User: How does this nanobody sit on its target, the 3-isopropylmalate dehydratase small subunit?

Target: MGKIFRFGDDVNTDEIIPGRYNVTTDPKALAEHCFFEVRPDFSKTVKTGDFIVAGENFGCGSSREHAPIAIKASGVKAVIAKSFARIFYRNCINIGLPIMISDELYDLVQDGEEIEVNLKEGRINILKTGKDIRSQGFPEFILKIIDAGGIVNFLKNHDIGELEDGI

Starting nanobody: QWQLVESGGGLVQAGGSLRLSCTASGFTISGDFTAWYRQTAGNEREWVAFILDDGTAGYAKSVKGRFTISRDNAKNTVYLQMNSLKPEDTAVYYCATWRLGDIVRLPKLYWGQGTPVTVSS

Computed backbone of the complex, before any changes:
């Protein structure tokens, strides 16, 4: 269960983390400035287990991992949007930031409302109304990467397959 | 119009090797995440290996050190090299692709029809 921070369409990576902070990879520094120019109260009010809910094309713009790192370091449990920019989606998987796709949620909730989310089953419960909705879940092999906290952690805790030339 | 076609299955003695192929037609496999699964009768499909769009690979514990996944982009094909095969590896092997668009709206896991592998003792 967590509180929703609701954003609109086309939230780009510079809105998520202003480009001047891309000189650091320190997660704490990135989290402190997450959404700083478009929602300056975010870093002060977000709690571990909260959610971002957005419209279309979340994470558009630059392909840098700083944006999903900033969001993950803020304690956000998942980002739920109508759609994602491809490279942002891939970067979230790579660093272990859960993401979900829902056509419905954005239009059914308001900023500050609470939801419960089951990532494995792709279920979202809206606490105010008790409504259950479904979202796109992950295939099991992707969930293993996310549950490990990203691809680097996954490879440390599992056998690493060596890359081979295409035979 | 889109297909994944597995090939290379068959009967092999324990300790032997097989190379499975998964060839895509109607789309380019290199931009997607690809996995091999296997299924025995009466059971759910079991994940075996994955290869990500950047070539990073991962393996289930049961096949680690024996199986290698790879990709040949020129042939639009993902391979599973299976060495040191055991009777427990007997299954129908499925290729699956987690397809992403330029804007990720409805990613889907697309499956091939499967290729049977029998490992005799």
């Amino acid at each position: 269960m967590g509180k929703i921070f609701r954003f609109g369409d086309d939230v780009n990576t510079d809105e998520i983390i202003p480009g001047r902070y891309n000189v650091t990879t320190d997660p704490k520094a990135l989290a402190e400035h997450c959404f700083f120019e478009v929602r300056p109260d975010f870093s002060k009010t977000v709690k571990t287990g909260d959610f971002i809910v957005a419209g279309e094309n979340f994470g558009c713009g630059s392909s840098r991992e700083h944006a999903p790192i900033a969001i993950k370091a803020s304690g956000v449990k998942a980002v739920i949007a109508k759609s994602f920019a491809r490279i942002f989606y891939r970067n979230c998987i790579n660093i272990g930031l859960p993401i979900m796709i829902s056509d419905e949620l954005y239009d059914l909730v308001q900023d500050g409302e609470e939801i419960e989310v089951n990532l494995k089953e792709g279920r979202i419960n809206i606490l105010k109304t008790g409504k259950d909705i479904r979202s796109q879940g992950f295939p099991e092999f992707i969930l293993k990467i996310i549950d490990a906290g990203g691809i680097v952690n996954f490879l440390k805790n599992h056998d690493i397959g060596e890359l081979e030339d295409g035979i | 119009q889109w297909q994944l076609v597995e090939s290379g299955g068959g009967l092999v003695q324990a300790g032997g090797s097989l190379r499975l192929s998964c060839t895509a037609s109607g789309f380019t496999i290199s931009g997607d995440f690809t996995a091999w699964y296997r299924q025995t009768a009466g059971n759910e499909r079991e994940w075996v290996a994955f290869i990500l769009d950047d070539g990073t690979a991962g393996y289930a514990k049961s096949v680690k050190g024996r199986f290698t996944i790879s990709r040949d982009n020129a042939k639009n094909t993902v391979y599973l090299q299976m060495n040191s095969l055991k009777p427990e590896d007997t299954a129908v092997y499925y290729c699956a692709t987690w397809r992403l668009g330029d804007i990720v709206r409805l990613p889907k896991l697309y499956w091939g029809q499967g290729t049977p592998v029998t490992v005799s003792s």

Model: The binder's F33, A35, W47 and F50 gather around target F141, and F50 extends to target I145, I151 and F154. In CDR2, D53 and D54 form salt bridges with target R90, and D53 also reaches target R86. CDR3 makes backbone hydrogen bonds to target F84 and R86, while its R105 pairs with target E56. Numbering is sequential along each chain, not an antibody scheme.

These structures and all effects on binding are computed predictions, not measurements. Each mutant is built on and compared with the reference, the best design so far.

User: What do G31Y and D102E do together?

Model: The predicted effect is positive, and this mutant becomes the reference. In CDR1, Y31 rests against target R86, replacing glycine's backbone hydrogen bond. In CDR3, E102 keeps its backbone bond to that arginine and adds a salt bridge. Binder F33 and W98 also gain contacts with target Y89. Neither mutation can be credited alone.

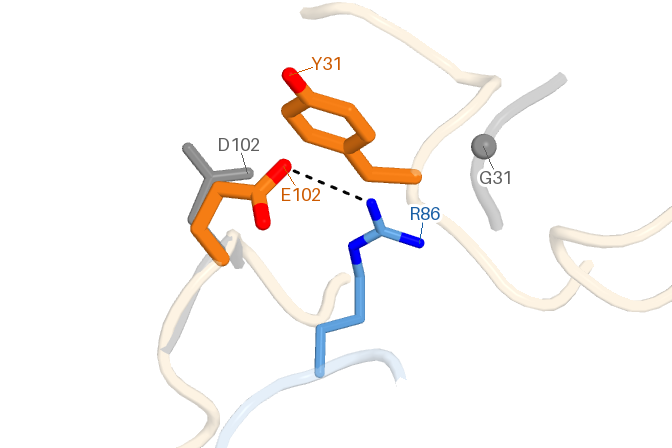
G31Y and D102E beside target R86, with old side chains gray, new ones orange and target residues blue. Here and below, any dashes link polar atoms that lie close in one sampled model; the text counts only contacts that most of the models share.

User: What about L52T with V104W?

Model: The pair is predicted to impair binding greatly. L52 in CDR2 only grazes the target, whereas V104 in CDR3 bonds to the backbone of target F84 and lies against target R86 and Y89. The mutant cannot be placed reliably. Tryptophan may be too bulky there, though its effect is not isolated.

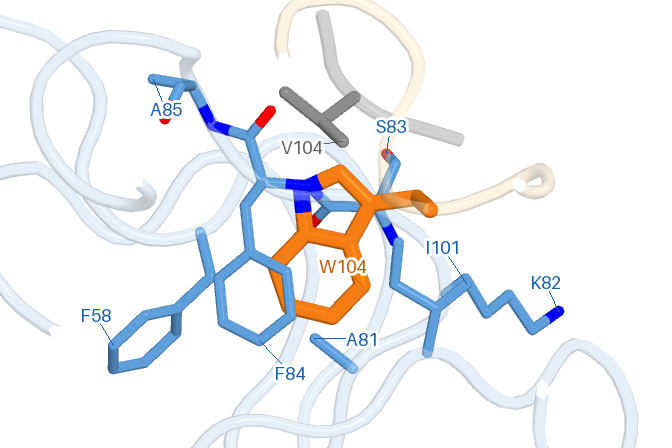
V104W laid onto the reference's pose, near target S83, F84, A85 and I101.

User: And T34S?

Model: It is predicted to be harmless, but brings no gain and is not kept. T34 in CDR1 has no steady target contact, and serine only brushes target F141, so the lost methyl group probably matters little.

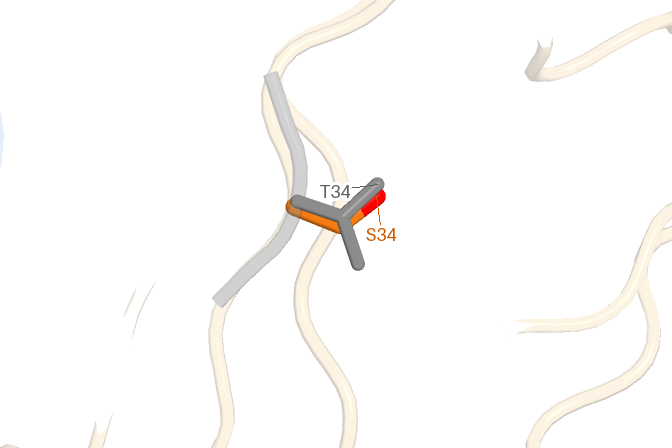
T34S, with no target residue close enough to draw.

User: How do E102W and R105Q fare?

Model: The modelled interaction gets much weaker. In the reference, these CDR3 residues form salt bridges with target R86 and E56, respectively. Both replacements are neutral, so lost charge pairing is a plausible cause, but the mutant has no dependable placement in which to check this.

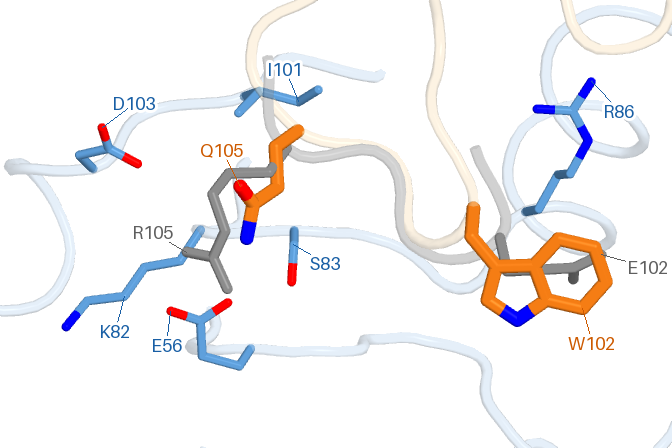
E102W and R105Q, with target E56, S83 and R86 among the surrounding residues.

User: What happens with L100D and R105F?

Model: The predicted effect is strongly negative, and the binding geometry becomes uncertain. Aspartate puts a charge where CDR3's L100 lies against target R86 and Y89, while phenylalanine cannot replace the salt bridge from R105 to target E56. Either change could be responsible.

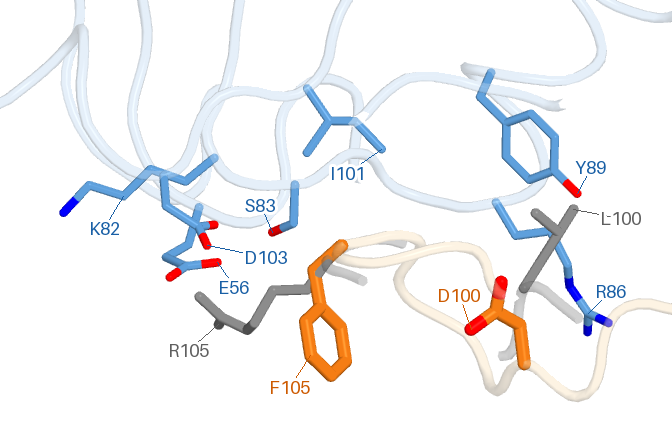
L100D and R105F near target E56, S83, R86 and Y89.

User: What does L106N do?

Model: It is predicted to improve binding, and joins Y31 and E102 in the reference. Both leucine and asparagine at this CDR3 position only skim target Q136, and binder P107 loses its packing against that residue. The contacts do not explain the gain.

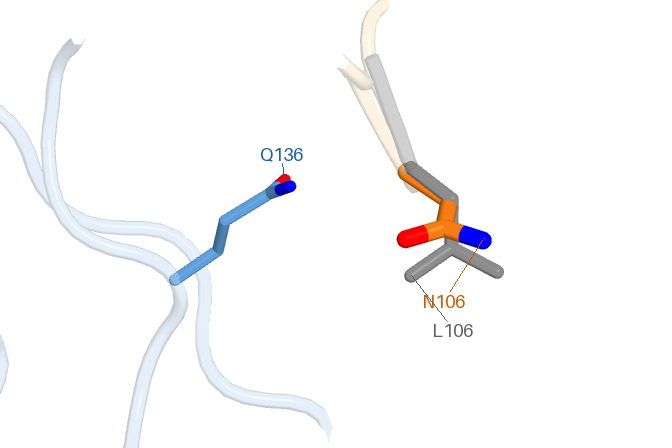
L106N beside target Q136.

User: How about F50Y with R105W?

Model: Together they are predicted to be very harmful, leaving no trustworthy arrangement of the complex. F50 in CDR2 sits among target F141, I145, I151 and F154, where an added hydroxyl may be costly to bury. R105W removes the charge that pairs with target E56. Their shares of the loss are unknown.

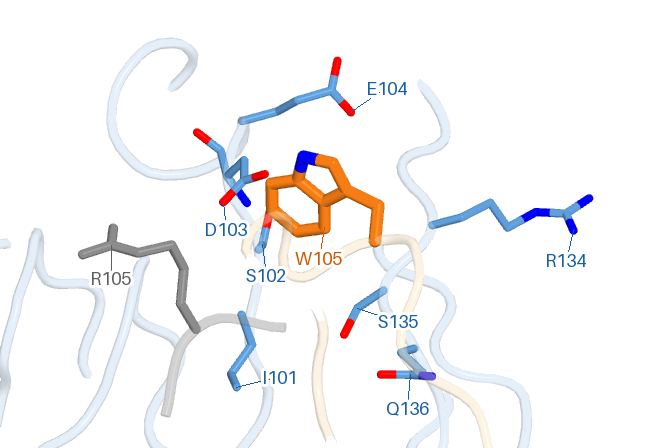
R105W laid onto the reference's pose, near target I101, D103, R134 and Q136.

User: And A35W?

Model: The modelled interaction gets weaker. Alanine in CDR1 touches target F141, and tryptophan additionally reaches target P139 and I142. However, binder F33 and Y37 lose their contacts with target F141, suggesting that the large ring displaces its neighbours.

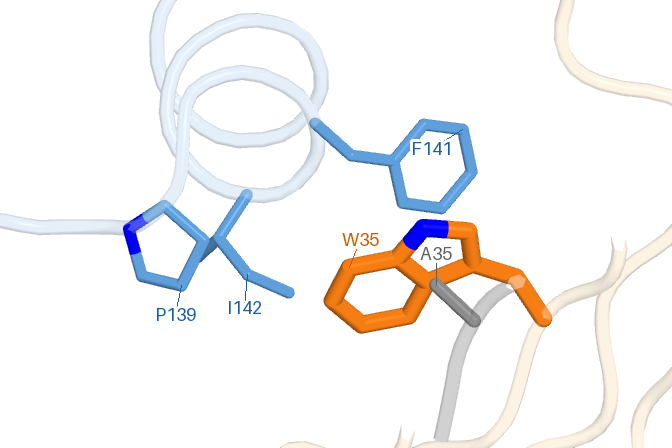
A35W with target P139, F141 and I142.

User: What does L100I change?

Model: Predicted binding stays about the same, so the reference keeps leucine. Isoleucine meets the same target residues, R86 and Y89, and the contacts added by binder V104 and P107 bring no clear benefit. Either branched hydrophobic side chain seems to fit.

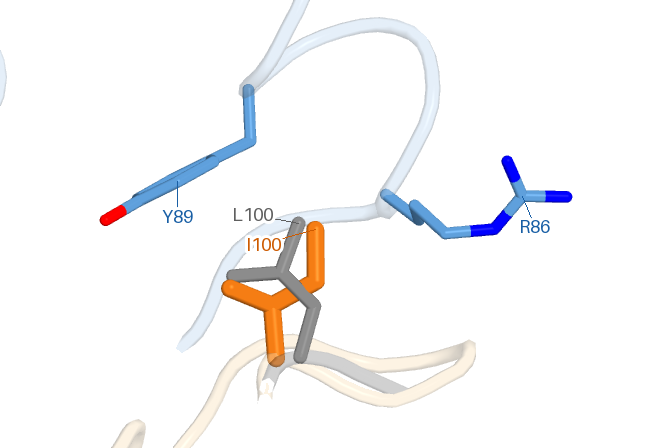
L100I beside target R86 and Y89.

User: What about T56Y and I103N?

Model: They are predicted to impair binding severely. In CDR2, Y56 retains threonine's contact with target I151 and adds target L155. In CDR3, N103 exchanges isoleucine's contact with target N57 for a hydrogen bond to target S83. Binder W98 loses its hydrogen bond to target Y89, and binder F33 loses contact with that tyrosine. This rearrangement may outweigh the additions.

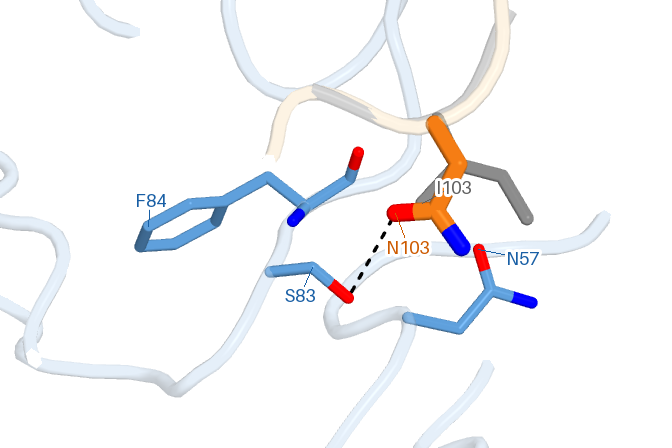
I103N with target N57, S83 and F84.

User: What happens with Y31G and E102D?

Model: The predicted effect is negative, so Y31 and E102 stay. Restoring glycine removes the ring lying against target R86. D102, however, keeps both the backbone bond and the salt bridge to that arginine here. This hints that the tyrosine matters, but the two positions again change together.

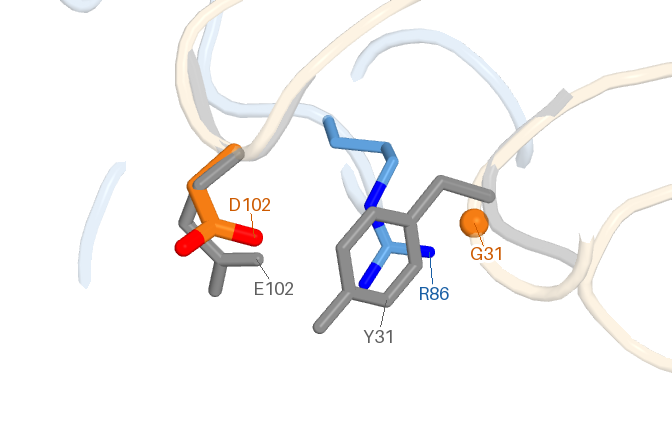
Y31G and E102D around target R86.

User: How does D54Y fare?

Model: It is predicted to be harmful. Tyrosine at this CDR2 position still lies against target R90 but cannot form aspartate's salt bridge, and binder F33 and W98 lose interactions with target Y89. As a single mutation, it suggests that the negative charge itself is useful.

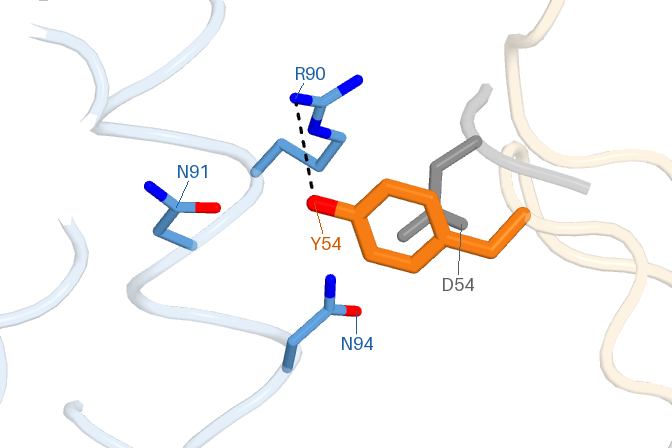
D54Y near target R90, N91 and N94.

User: And F50Y with L109K?

Model: The modelled interaction becomes far weaker. Y50 keeps most of phenylalanine's hydrophobic neighbours but loses target F154. In CDR3, lysine gives up leucine's contact with target P139 and finds no steady partner. Binder F33 and Y37 also lose target F141. Added polarity probably suits this greasy surface poorly, though neither mutation is tested alone.

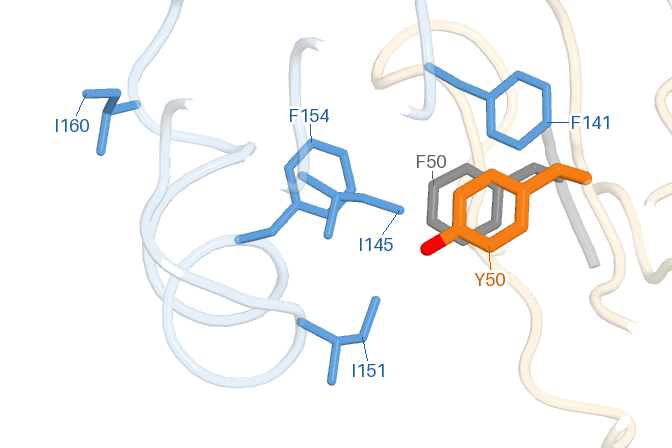
F50Y among target F141, I145, I151, F154 and I160.

User: What does G58V do?

Model: It is predicted to impair binding. Glycine in CDR2 hardly reaches target F154, while valine contacts both target F154 and L155. Meanwhile, binder F50 loses target I151. The added side chain may disturb that packing, or the backbone may prefer glycine's flexibility.

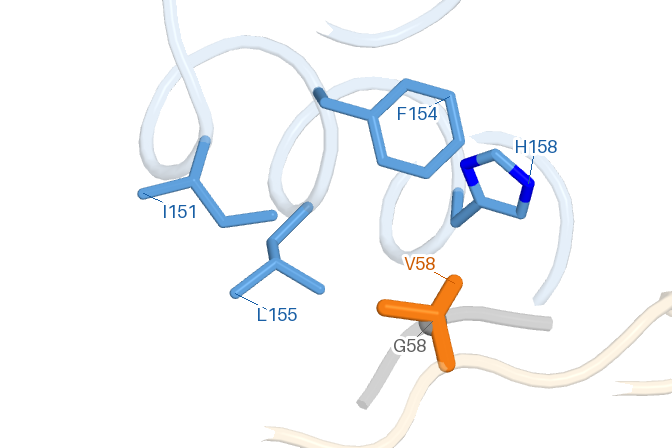
G58V with target I151, F154, L155 and H158.

User: How about D53T and I103F?

Model: Their predicted effect is strongly negative. T53 still touches target R90, but aspartate's salt bridges to target R86 and R90 disappear, as does the neighbouring bridge from binder D54. F103 meets target N57 just as isoleucine does. Lost charge pairing in CDR2 looks the likelier cause, although the larger ring may contribute.

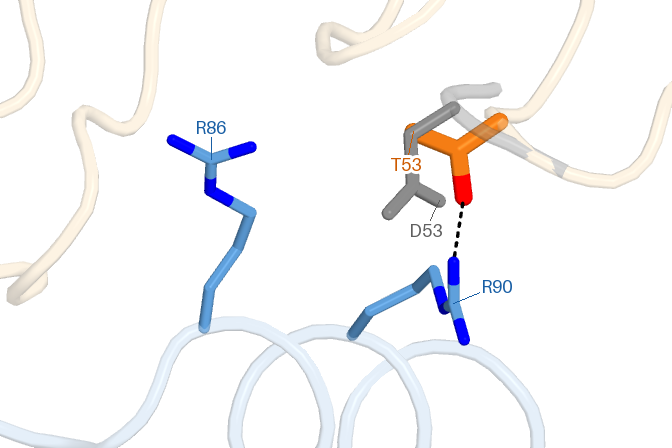
D53T beside target R86 and R90.

User: And G101S?

Model: The modelled interaction weakens. Either residue makes only glancing contact with target R86, and binder W98 and P107 even gain contacts, so the interface offers no clear explanation. Glycine may allow a bend in CDR3 that serine adopts less easily.

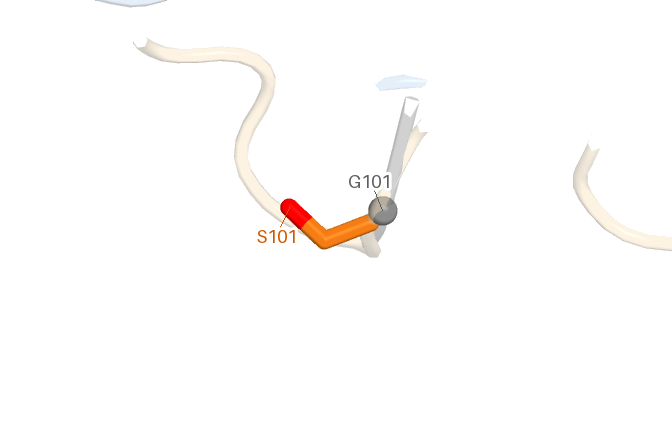
G101S, with no target residue near enough to show.

User: What happens with N106A?

Model: The predicted effect is neutral, and N106 stays. Alanine, like asparagine, only skims target Q136, and binder Y37 loses target F141 at no evident cost. The earlier gain at this position may therefore owe more to removing leucine than to adding an amide.

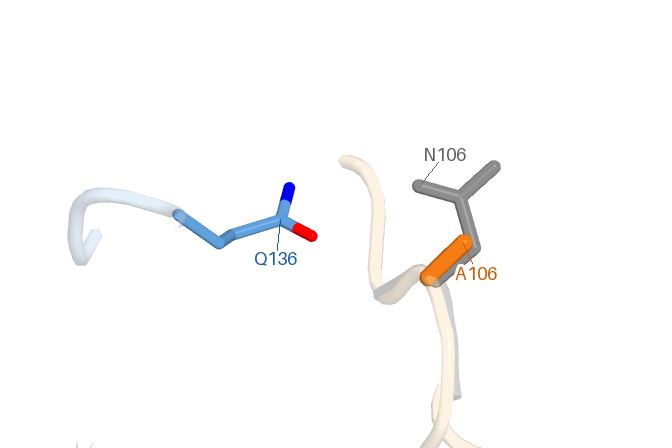
N106A beside target Q136.

User: What about D54N with R105L?

Model: This pair is predicted to be very harmful. N54 still touches target R90 and L105 still touches target S83, but the salt bridges to target R90 and E56 are gone. Binder W98 also loses its hydrogen bond to target Y89. Keeping contact without charge appears insufficient at one or both sites.

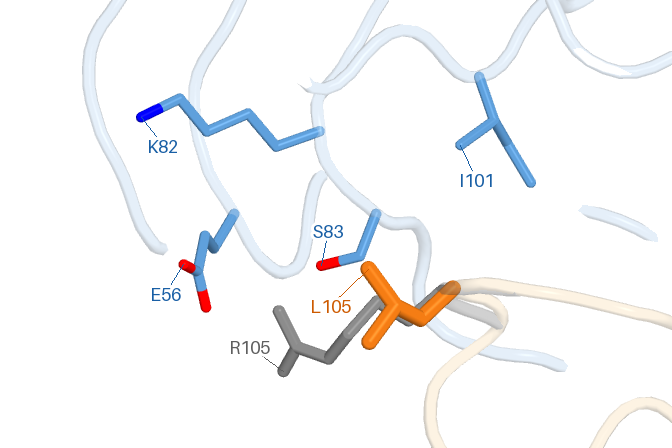
R105L near target E56, K82, S83 and I101.

User: Which design is best overall?

Model: The one carrying G31Y, D102E and L106N. Its modelled interaction is much stronger than the starting design's, and its interface is predicted with confidence.

Final nanobody: QWQLVESGGGLVQAGGSLRLSCTASGFTISYDFTAWYRQTAGNEREWVAFILDDGTAGYAKSVKGRFTISRDNAKNTVYLQMNSLKPEDTAVYYCATWRLGEIVRNPKLYWGQGTPVTVSS

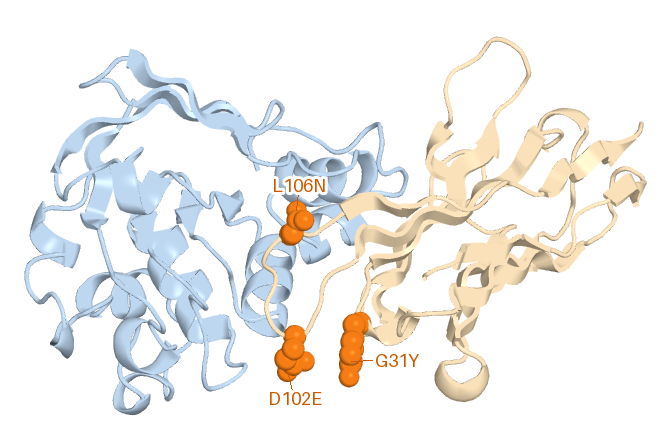
The whole final complex, with the target pale blue, the binder pale orange and the side chains from G31Y, D102E and L106N as orange spheres.

User: What does this target want from a binder?

Model: The predictions favor a hydrophobic core flanked by matched charges. Binder F33, Y37, W47 and F50 supply aromatic rings around target F141, and L109 covers target P139. Acidic residues at binder positions 53, 54 and 102 meet target R86 and R90, with Y31 against the former, and binder R105 pairs with target E56. The evidence for charge is most direct at D54. Every mutant lacking R105 fares far worse, but each carries a second mutation.

In CDR3, the favored design keeps the backbone bonds from E102 and V104 and the hydrogen bond from W98 to target Y89. Leucine or isoleucine suits position 100, and asparagine or alanine is preferable to leucine at 106.

The predictions argue against enlarging binder A35, G58 or G101, against removing the salt bridges and, less certainly, against adding polarity at positions 50 and 109. Extra contacts from a larger side chain do not by themselves improve predicted binding.